# Minibinder mutations against ribosomal protein S11

The starting design was a 63-residue minibinder that laid two helices against 30S ribosomal protein S11 from Chlamydomonadales. Every structure here was predicted, and the verdicts on binding were computed from those models rather than measured.

Target sequence: MRRVVTEGRRAPGTALQEGIVHIQNTFNNIFITLTDKTGGIKAYTSAGIVGFRGSRKSQPLAAERAAEELAKRALNLGYGKVEVRLKGPGSNKQYAVASLAASGLTVTALADVTPTPYNGCRPPKRRRV

Starting design: DHYYYYYIAGIANIAILAVRRLLRRPGLSPETRRRAIRQEIQFIEIARRAEERAEAERRREHQ

Computed backbone of the complex, before any changes:
Amino acid sequence: MRRVVTEGRRAPGTALQEGIVHIQNTFNNIFITLTDKTGGIKAYTSAGIVGFRGSRKSQPLAAERAAEELAKRALNLGYGKVEVRLKGPGSNKQYAVASLAASGLTVTALADVTPTPYNGCRPPKRRRV
Amino acid sequence: DHYYYYYIAGIANIAILAVRRLLRRPGLSPETRRRAIRQEIQFIEIARRAEERAEAERRREHQ
């Protein structure tokens, strides 16, 4: 007798979902978060979560491992396409992006959304508006 | 700012190299290979647009 699963699915989300990957790189850590398009958090990881400690959290390898882990979780949740938003002063964001690019997720957009501390409070050159 | 666009292009170029390394691996499924090629093309375009914007901004600032 063949048992039919009521949902007809073996895993959540049979259609590829689109999400946003937020890479926040501070001077001494990296934190990577998957959200849906409304901003709801679906997964997160960090250098600490993937096993780095102390000053090693600011190494390029920590960024690579955190991004790899986040991508694995995103794929398990049924996400296939992501936009990437970079934030923070850390110098390891590129390593996280490279790791995501090779991970099986499709990166559709890349932007740095770091707020500048000089925006609007410092005389900008030639604003005219 | 032209420096922002060179920064974005630099990150995209690093990603292109990572995707090219993946494409050289043996045993990629046809679907994985196709996805990786599409990914490479997307990052090439991101880099080209960013470099183009950076150069246009540099010319304006040079005046």

On the binder's first helix, Y4 and Y7 hydrogen-bonded to target D112, I8 and I11 lay around target L110, and A18, V19 and L22 followed the target helix past A98, A101 and A102. On the second helix, R35, Q39 and F43 met the target loop from G104 to V107. All mutations were in the binder, and residues numbered above 63 belong to the target. Each variant was made from and compared with the reference, the best design up to that point.

1. Q42V and I46V changed two second-helix residues that grazed the target, Q42 at T106, V107 and T108, and I46 at L110. The pair was predicted to be deleterious. The variant had no reliable pose. Two shorter side chains may have left this edge underfilled, though such faint contacts explained little.

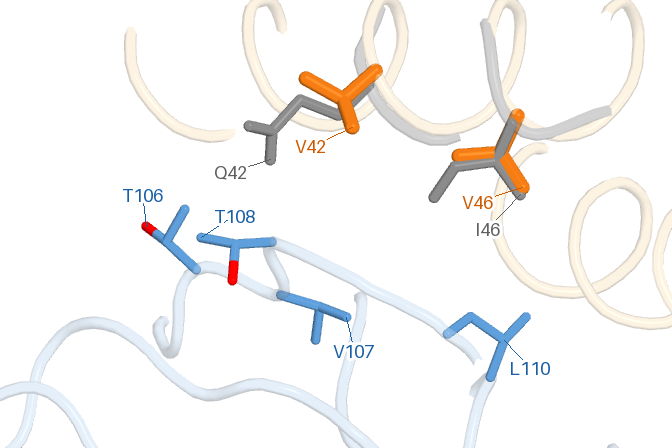
Q42V and I46V overlaid on the reference pose near T106, V107, T108 and L110, with old side chains gray, new ones orange and target residues blue. Throughout, dashed lines are the polar contacts of just the one model drawn; the text counts only contacts that most of the models share.

2. I11M and A18T altered the first helix, where I11 rested on target Q94, V97 and L110, and A18 on A98. Predicted affinity fell. M11 kept Q94 but traded V97 and L110 for L86 and K93, while T18 stayed on A98. Binder R35 and F43 also lost contacts, so the flexible methionine or the bulkier threonine may have disturbed the fit more widely.

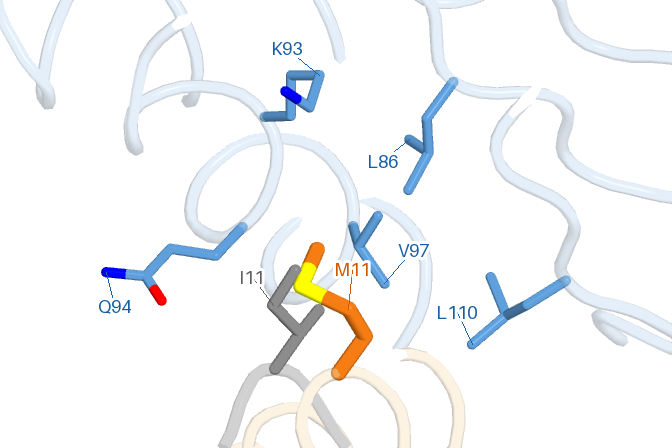
I11M with target L86, K93, Q94, V97 and L110.

3. I14F enlarged a first-helix residue that only brushed target Q94 and A98, and E61D shortened one near the binder's end with no steady target contact. This variant came out ahead in the prediction and became the reference. F14 packed against Q94, Y95 and A98, although Q39 lost its hydrogen bond to the target L105 backbone. D61 stayed clear of the target, so the ring's broader coverage was the likelier cause.

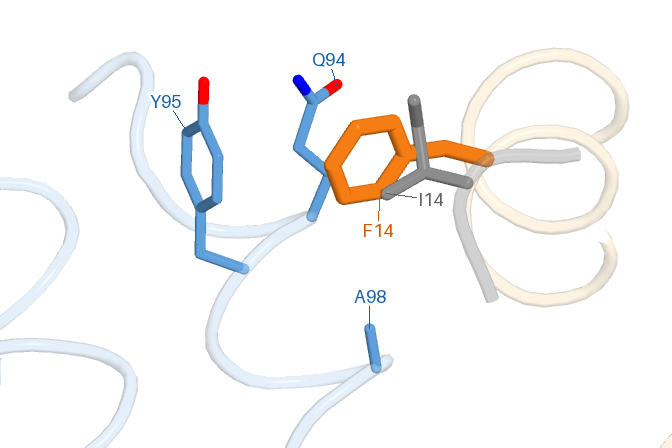
I14F with target Q94, Y95 and A98.

4. A15D and V19I affected residues in light contact with the target helix, A15 at V97 and A98, and V19 at A101. Predicted affinity dropped sharply, and no dependable pose emerged. Aspartate would have pressed a charge against nonpolar side chains, a plausible cost, but the extra bulk at 19 was not tested separately.

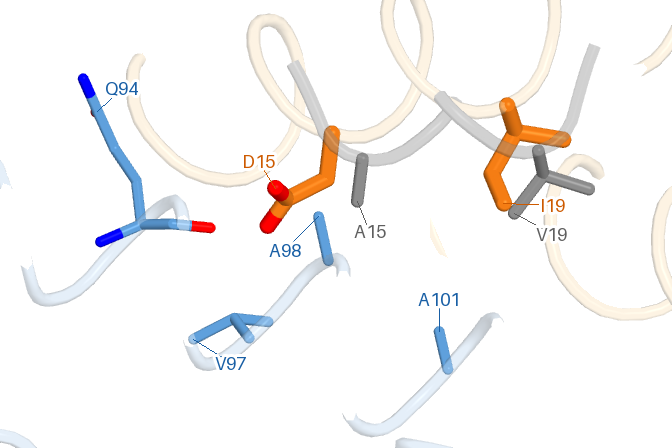
A15D and V19I with target Q94, V97, A98 and A101.

5. Y4F removed the hydroxyl from a tyrosine that lay against target D112 and hydrogen-bonded to its backbone. F43R replaced a ring resting on target V97, A101 and V107. The combination was predicted to be strongly deleterious. The binder could not be placed with confidence. Losing a polar anchor and putting a charge in a hydrophobic patch were both credible causes.

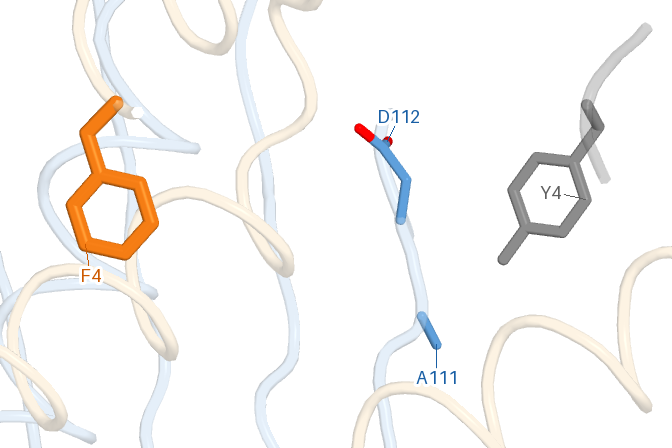
Y4F overlaid on the reference pose beside target A111 and D112.

6. Y4R exchanged the same D112-bound tyrosine, while F14L removed the ring that covered target Q94, Y95 and A98. The variant came out far behind in the prediction, with an uncertain pose. Placing arginine near an aspartate evidently did not make up for removing both aromatic side chains.

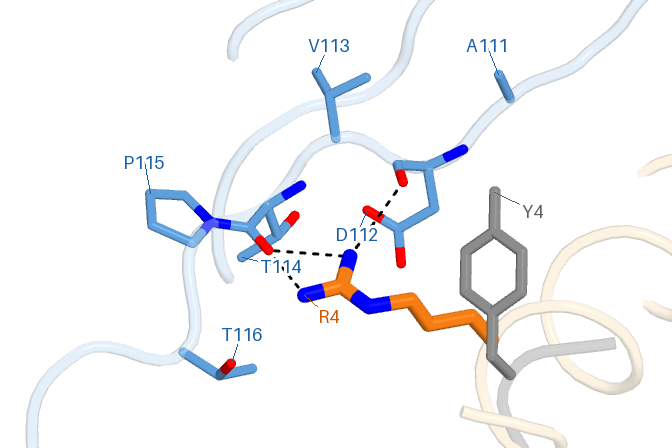
Y4R with target A111, D112, V113, T114, P115 and T116.

7. A12F enlarged a first-helix alanine that just reached target L110, and R35K replaced an arginine lying against G104 in the target loop. Predicted affinity fell steeply. No trustworthy pose was found. The arginine-to-lysine swap preserved charge, so crowding by the new ring seemed the more probable problem.

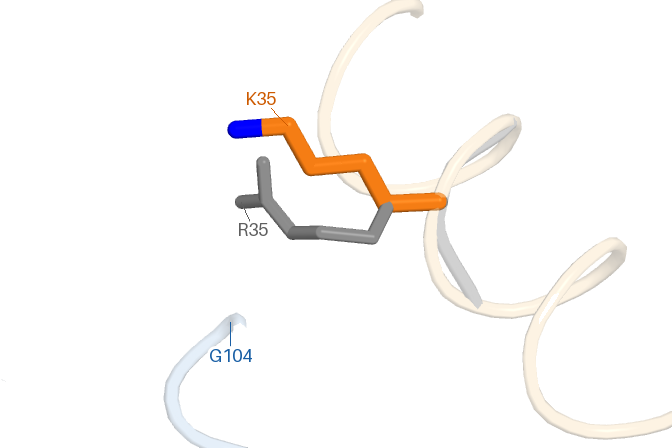
R35K overlaid on the reference pose beside target G104.

8. F14L was paired with A15S, changing the ring on target Q94, Y95 and A98 and the alanine that skimmed V97 and A98. The prediction put this variant well behind the reference. L14 lost A98, and S15 only grazed V97, A98 and A101. The binder shifted, bringing its Y5 and I8 onto target V129 and A18 onto A98. A smaller side chain beside a new hydroxyl may have seated the helix less securely.

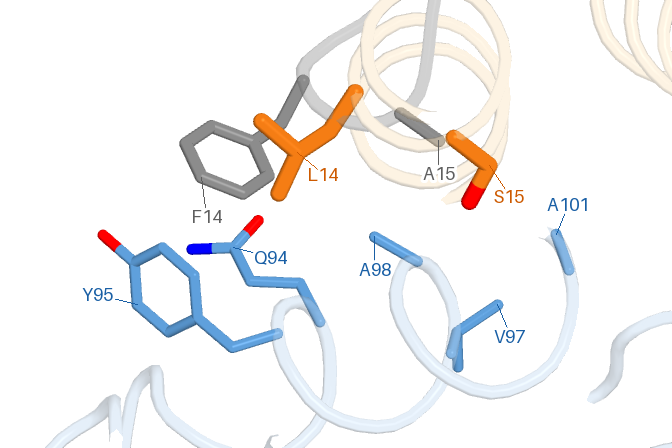
F14L and A15S with target Q94, Y95, V97, A98 and A101.

9. R35K returned, now with Q42I. In the reference, R35 lay against target G104, while Q42 packed on T108 and hydrogen-bonded to its backbone. The pair was predicted to be beneficial, and both mutations were carried forward. K35 donated a hydrogen bond to the G104 backbone, whereas I42 gave up the glutamine's bond and lightly touched T106, V107 and T108. Credit could not be divided, but the result pointed further toward A12F as the trouble in variant 7.

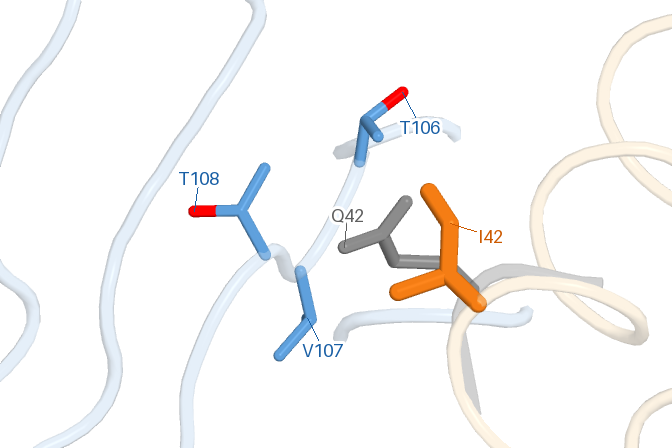
Q42I with target T106, V107 and T108.

10. K35R reversed the change at the residue bonded to target G104. Q39L replaced a glutamine that packed against A101 and V107 and hydrogen-bonded to the V107 backbone. Predicted affinity fell a long way. R35 merely rested on G104, and L39 kept only A101. Since arginine had served in earlier references, the likelier cost was leucine's inability to bond to the loop.

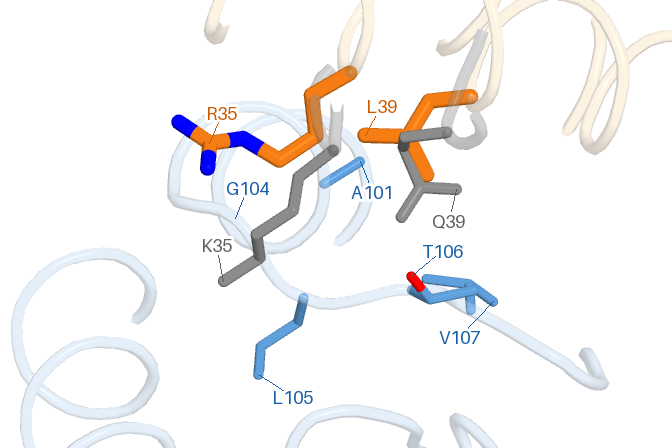
Q39L and K35R with target A101, G104, L105, T106 and V107.

11. A18S added a hydroxyl to a residue just touching target A98, and K35E reversed the charge of the lysine bonded to G104. The variant came out behind in the prediction. S18 still grazed A98, but E35 had no lasting contact. A carboxylate cannot donate a hydrogen bond to a backbone carbonyl, which may have contributed, as may the added polarity at 18.

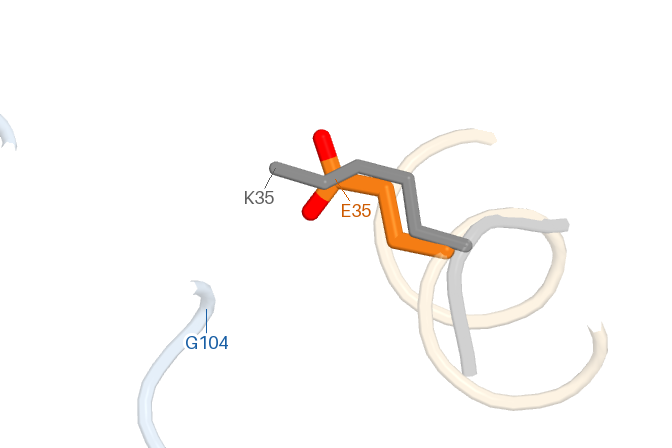
K35E beside target G104.

12. Y7F altered a tyrosine that packed against and hydrogen-bonded to target D112, and L22F enlarged a leucine at the fringe of A102. Together they were predicted to be deleterious. F7 lay against K93 and D112 without the bond, and F22 made no steady contact. The missing hydroxyl was a reasonable explanation, though not an isolated one.

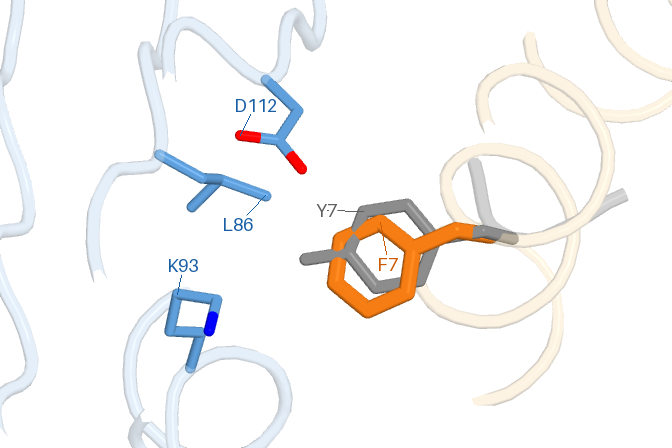
Y7F with target L86, K93 and D112.

13. F43M and I46M placed two methionines on the second helix. F43 had rested on target V97, A101 and V107, while I46 barely reached T108, A109 and L110. Predicted affinity rose, making this the new reference. M46 packed onto A109 and L110, and M43 only brushed V107. Binder A18 and V19 settled onto target A98 and A101, while K35 lost its bond to G104. The longer reach at 46 may have helped, and removing the ring may have let the first helix sit closer.

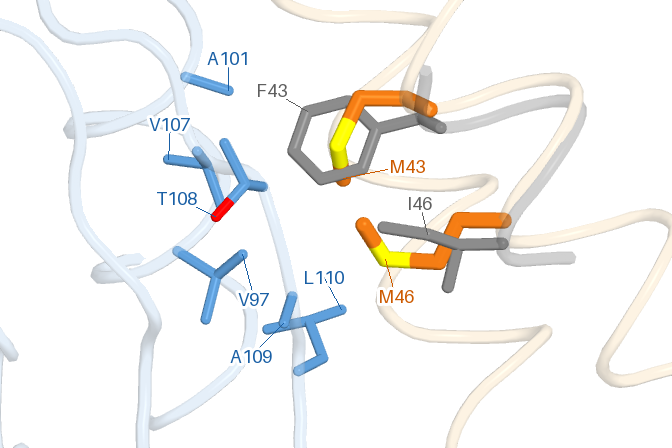
I46M and F43M with target V97, A101, V107, T108, A109 and L110.

14. I11V and F14I trimmed two first-helix residues, I11 on target Q94, V97 and L110, and F14 on Q94, Y95 and A98. The prediction placed the variant behind the reference. V11 kept all its partners and added L86, but I14 retained only Q94. Uncovering Y95 and A98 was therefore the more evident loss.

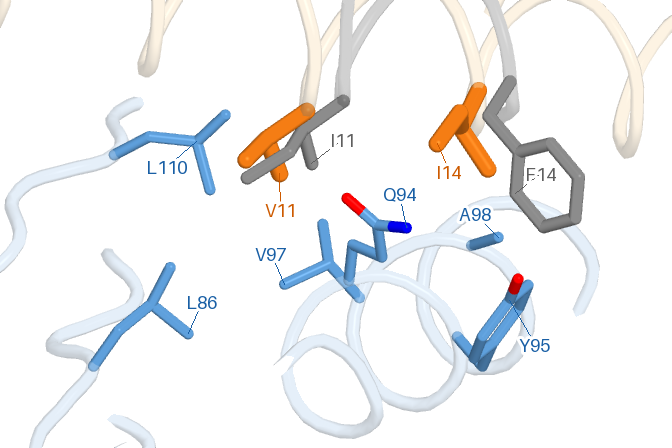
I11V and F14I with target L86, Q94, Y95, V97, A98 and L110.

15. F14I removed that ring from target Q94, Y95 and A98 again, this time alongside V19A, which shortened the valine on A101. This pairing was predicted to be severely deleterious. I14 held only Q94 and A19 lost steady contact, although binder M43 now packed on target V107. The larger drop than in variant 14 suggested that valine's bulk at 19 also mattered.

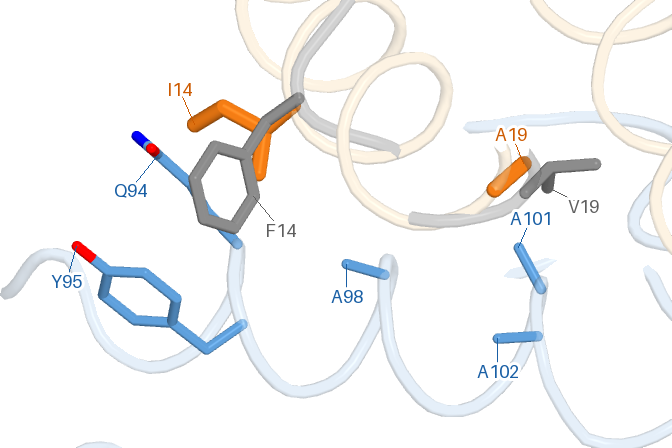
F14I and V19A with target Q94, Y95, A98, A101 and A102.

16. I11Y enlarged the isoleucine set among target Q94, V97 and L110. Q39E charged the glutamine that lay on A101, T106 and V107 and bonded to the V107 backbone. Predicted affinity fell heavily, and the pose became unreliable. Tyrosine may have been too large for its site, and glutamate lacked the amide group that donates hydrogen bonds.

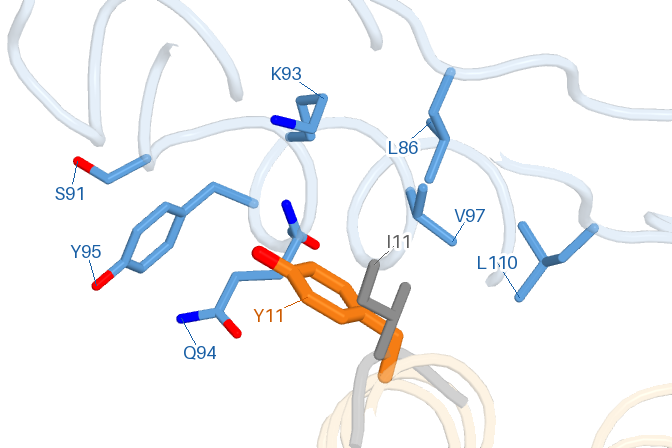
I11Y overlaid on the reference pose among target L86, S91, K93, Q94, Y95, V97 and L110.

17. Y7E replaced a tyrosine bonded to target D112, and I42V shortened a residue skimming T106, V107 and T108. The variant trailed the reference in the prediction. E7 formed a salt bridge with target K93 but sat close to the like charge of D112. V42 lost touch with T106, and binder M43 packed onto V107. The salt bridge probably did not repay the repulsion and the lost tyrosine bond.

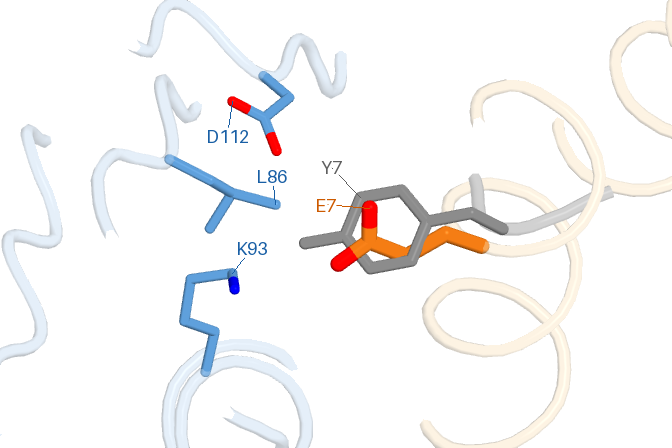
Y7E with target L86, K93 and D112.

18. F14W enlarged the ring on target Q94, Y95 and A98, and L22P replaced the leucine resting on A102. The result was predicted to be highly deleterious, with no convincing pose. Proline lacks the backbone NH that a helix needs and may have distorted the first helix, so the variant said little about tryptophan itself.

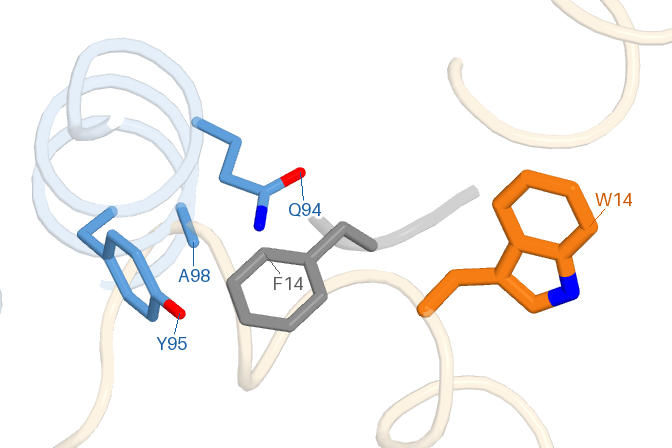
F14W overlaid on the reference pose near target Q94, Y95 and A98.

19. I11H and Q39W changed the isoleucine on target Q94, V97 and L110 and the glutamine that lay along A101, T106 and V107, bonded to the V107 backbone. The variant came out far behind in the prediction. Its placement was again uncertain. Polar histidine plausibly suited the largely hydrophobic site poorly, while tryptophan may have crowded the loop.

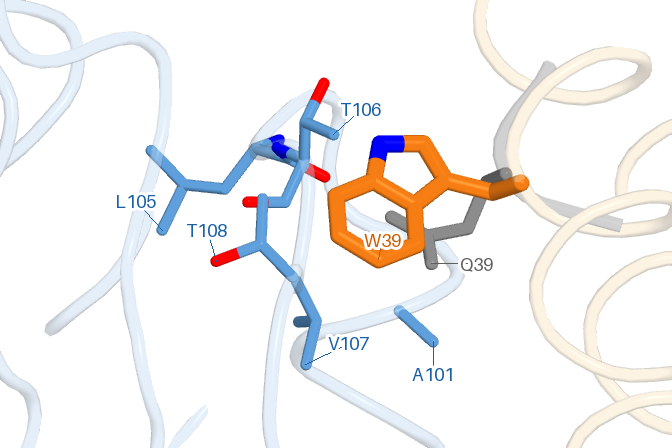
Q39W overlaid on the reference pose near target A101, L105, T106, V107 and T108.

The best design overall was variant 13, carrying I14F, R35K, Q42I, F43M, I46M and E61D. It came out far ahead of the start in the prediction, and its interface was modelled with confidence.

Final design: DHYYYYYIAGIANFAILAVRRLLRRPGLSPETRRKAIRQEIIMIEMARRAEERAEAERRRDHQ

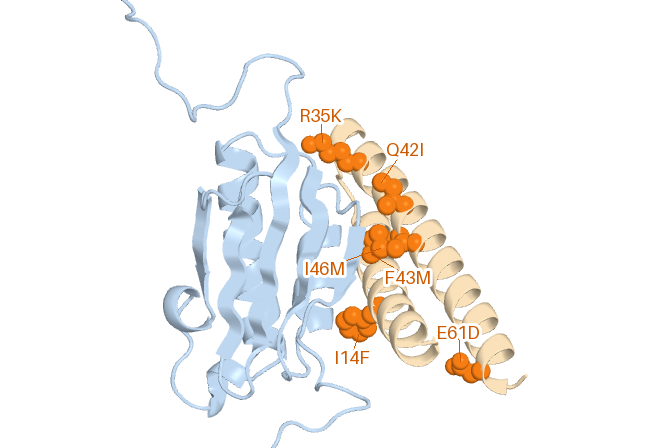
The whole final complex, with the target pale blue, the binder pale orange and side chains that differ from the start as orange spheres.

The predictions favored a mostly hydrophobic binder face secured by a few hydrogen bonds, although paired mutations left each single preference an inference. On the first helix, this meant tyrosines at 4 and 7 for target D112, isoleucines at 8 and 11 around L110, and phenylalanine at 14 across Q94, Y95 and A98. The target's A98, A101 and A102 suited binder alanines at 15 and 18, valine at 19 and leucine at 22.

On the second helix, they favored glutamine at 39 to bond with the target V107 backbone and methionine at 46 to reach A109 and L110. K35, I42 and M43 arrived in favorable pairs but had little steady contact in the final model. The changes to avoid were smaller aliphatic residues at 14, rings at 11 or 12, proline in the first helix, charges against the hydrophobic patch, an acid beside target D112, and loss of the tyrosine hydroxyls or the glutamine amide.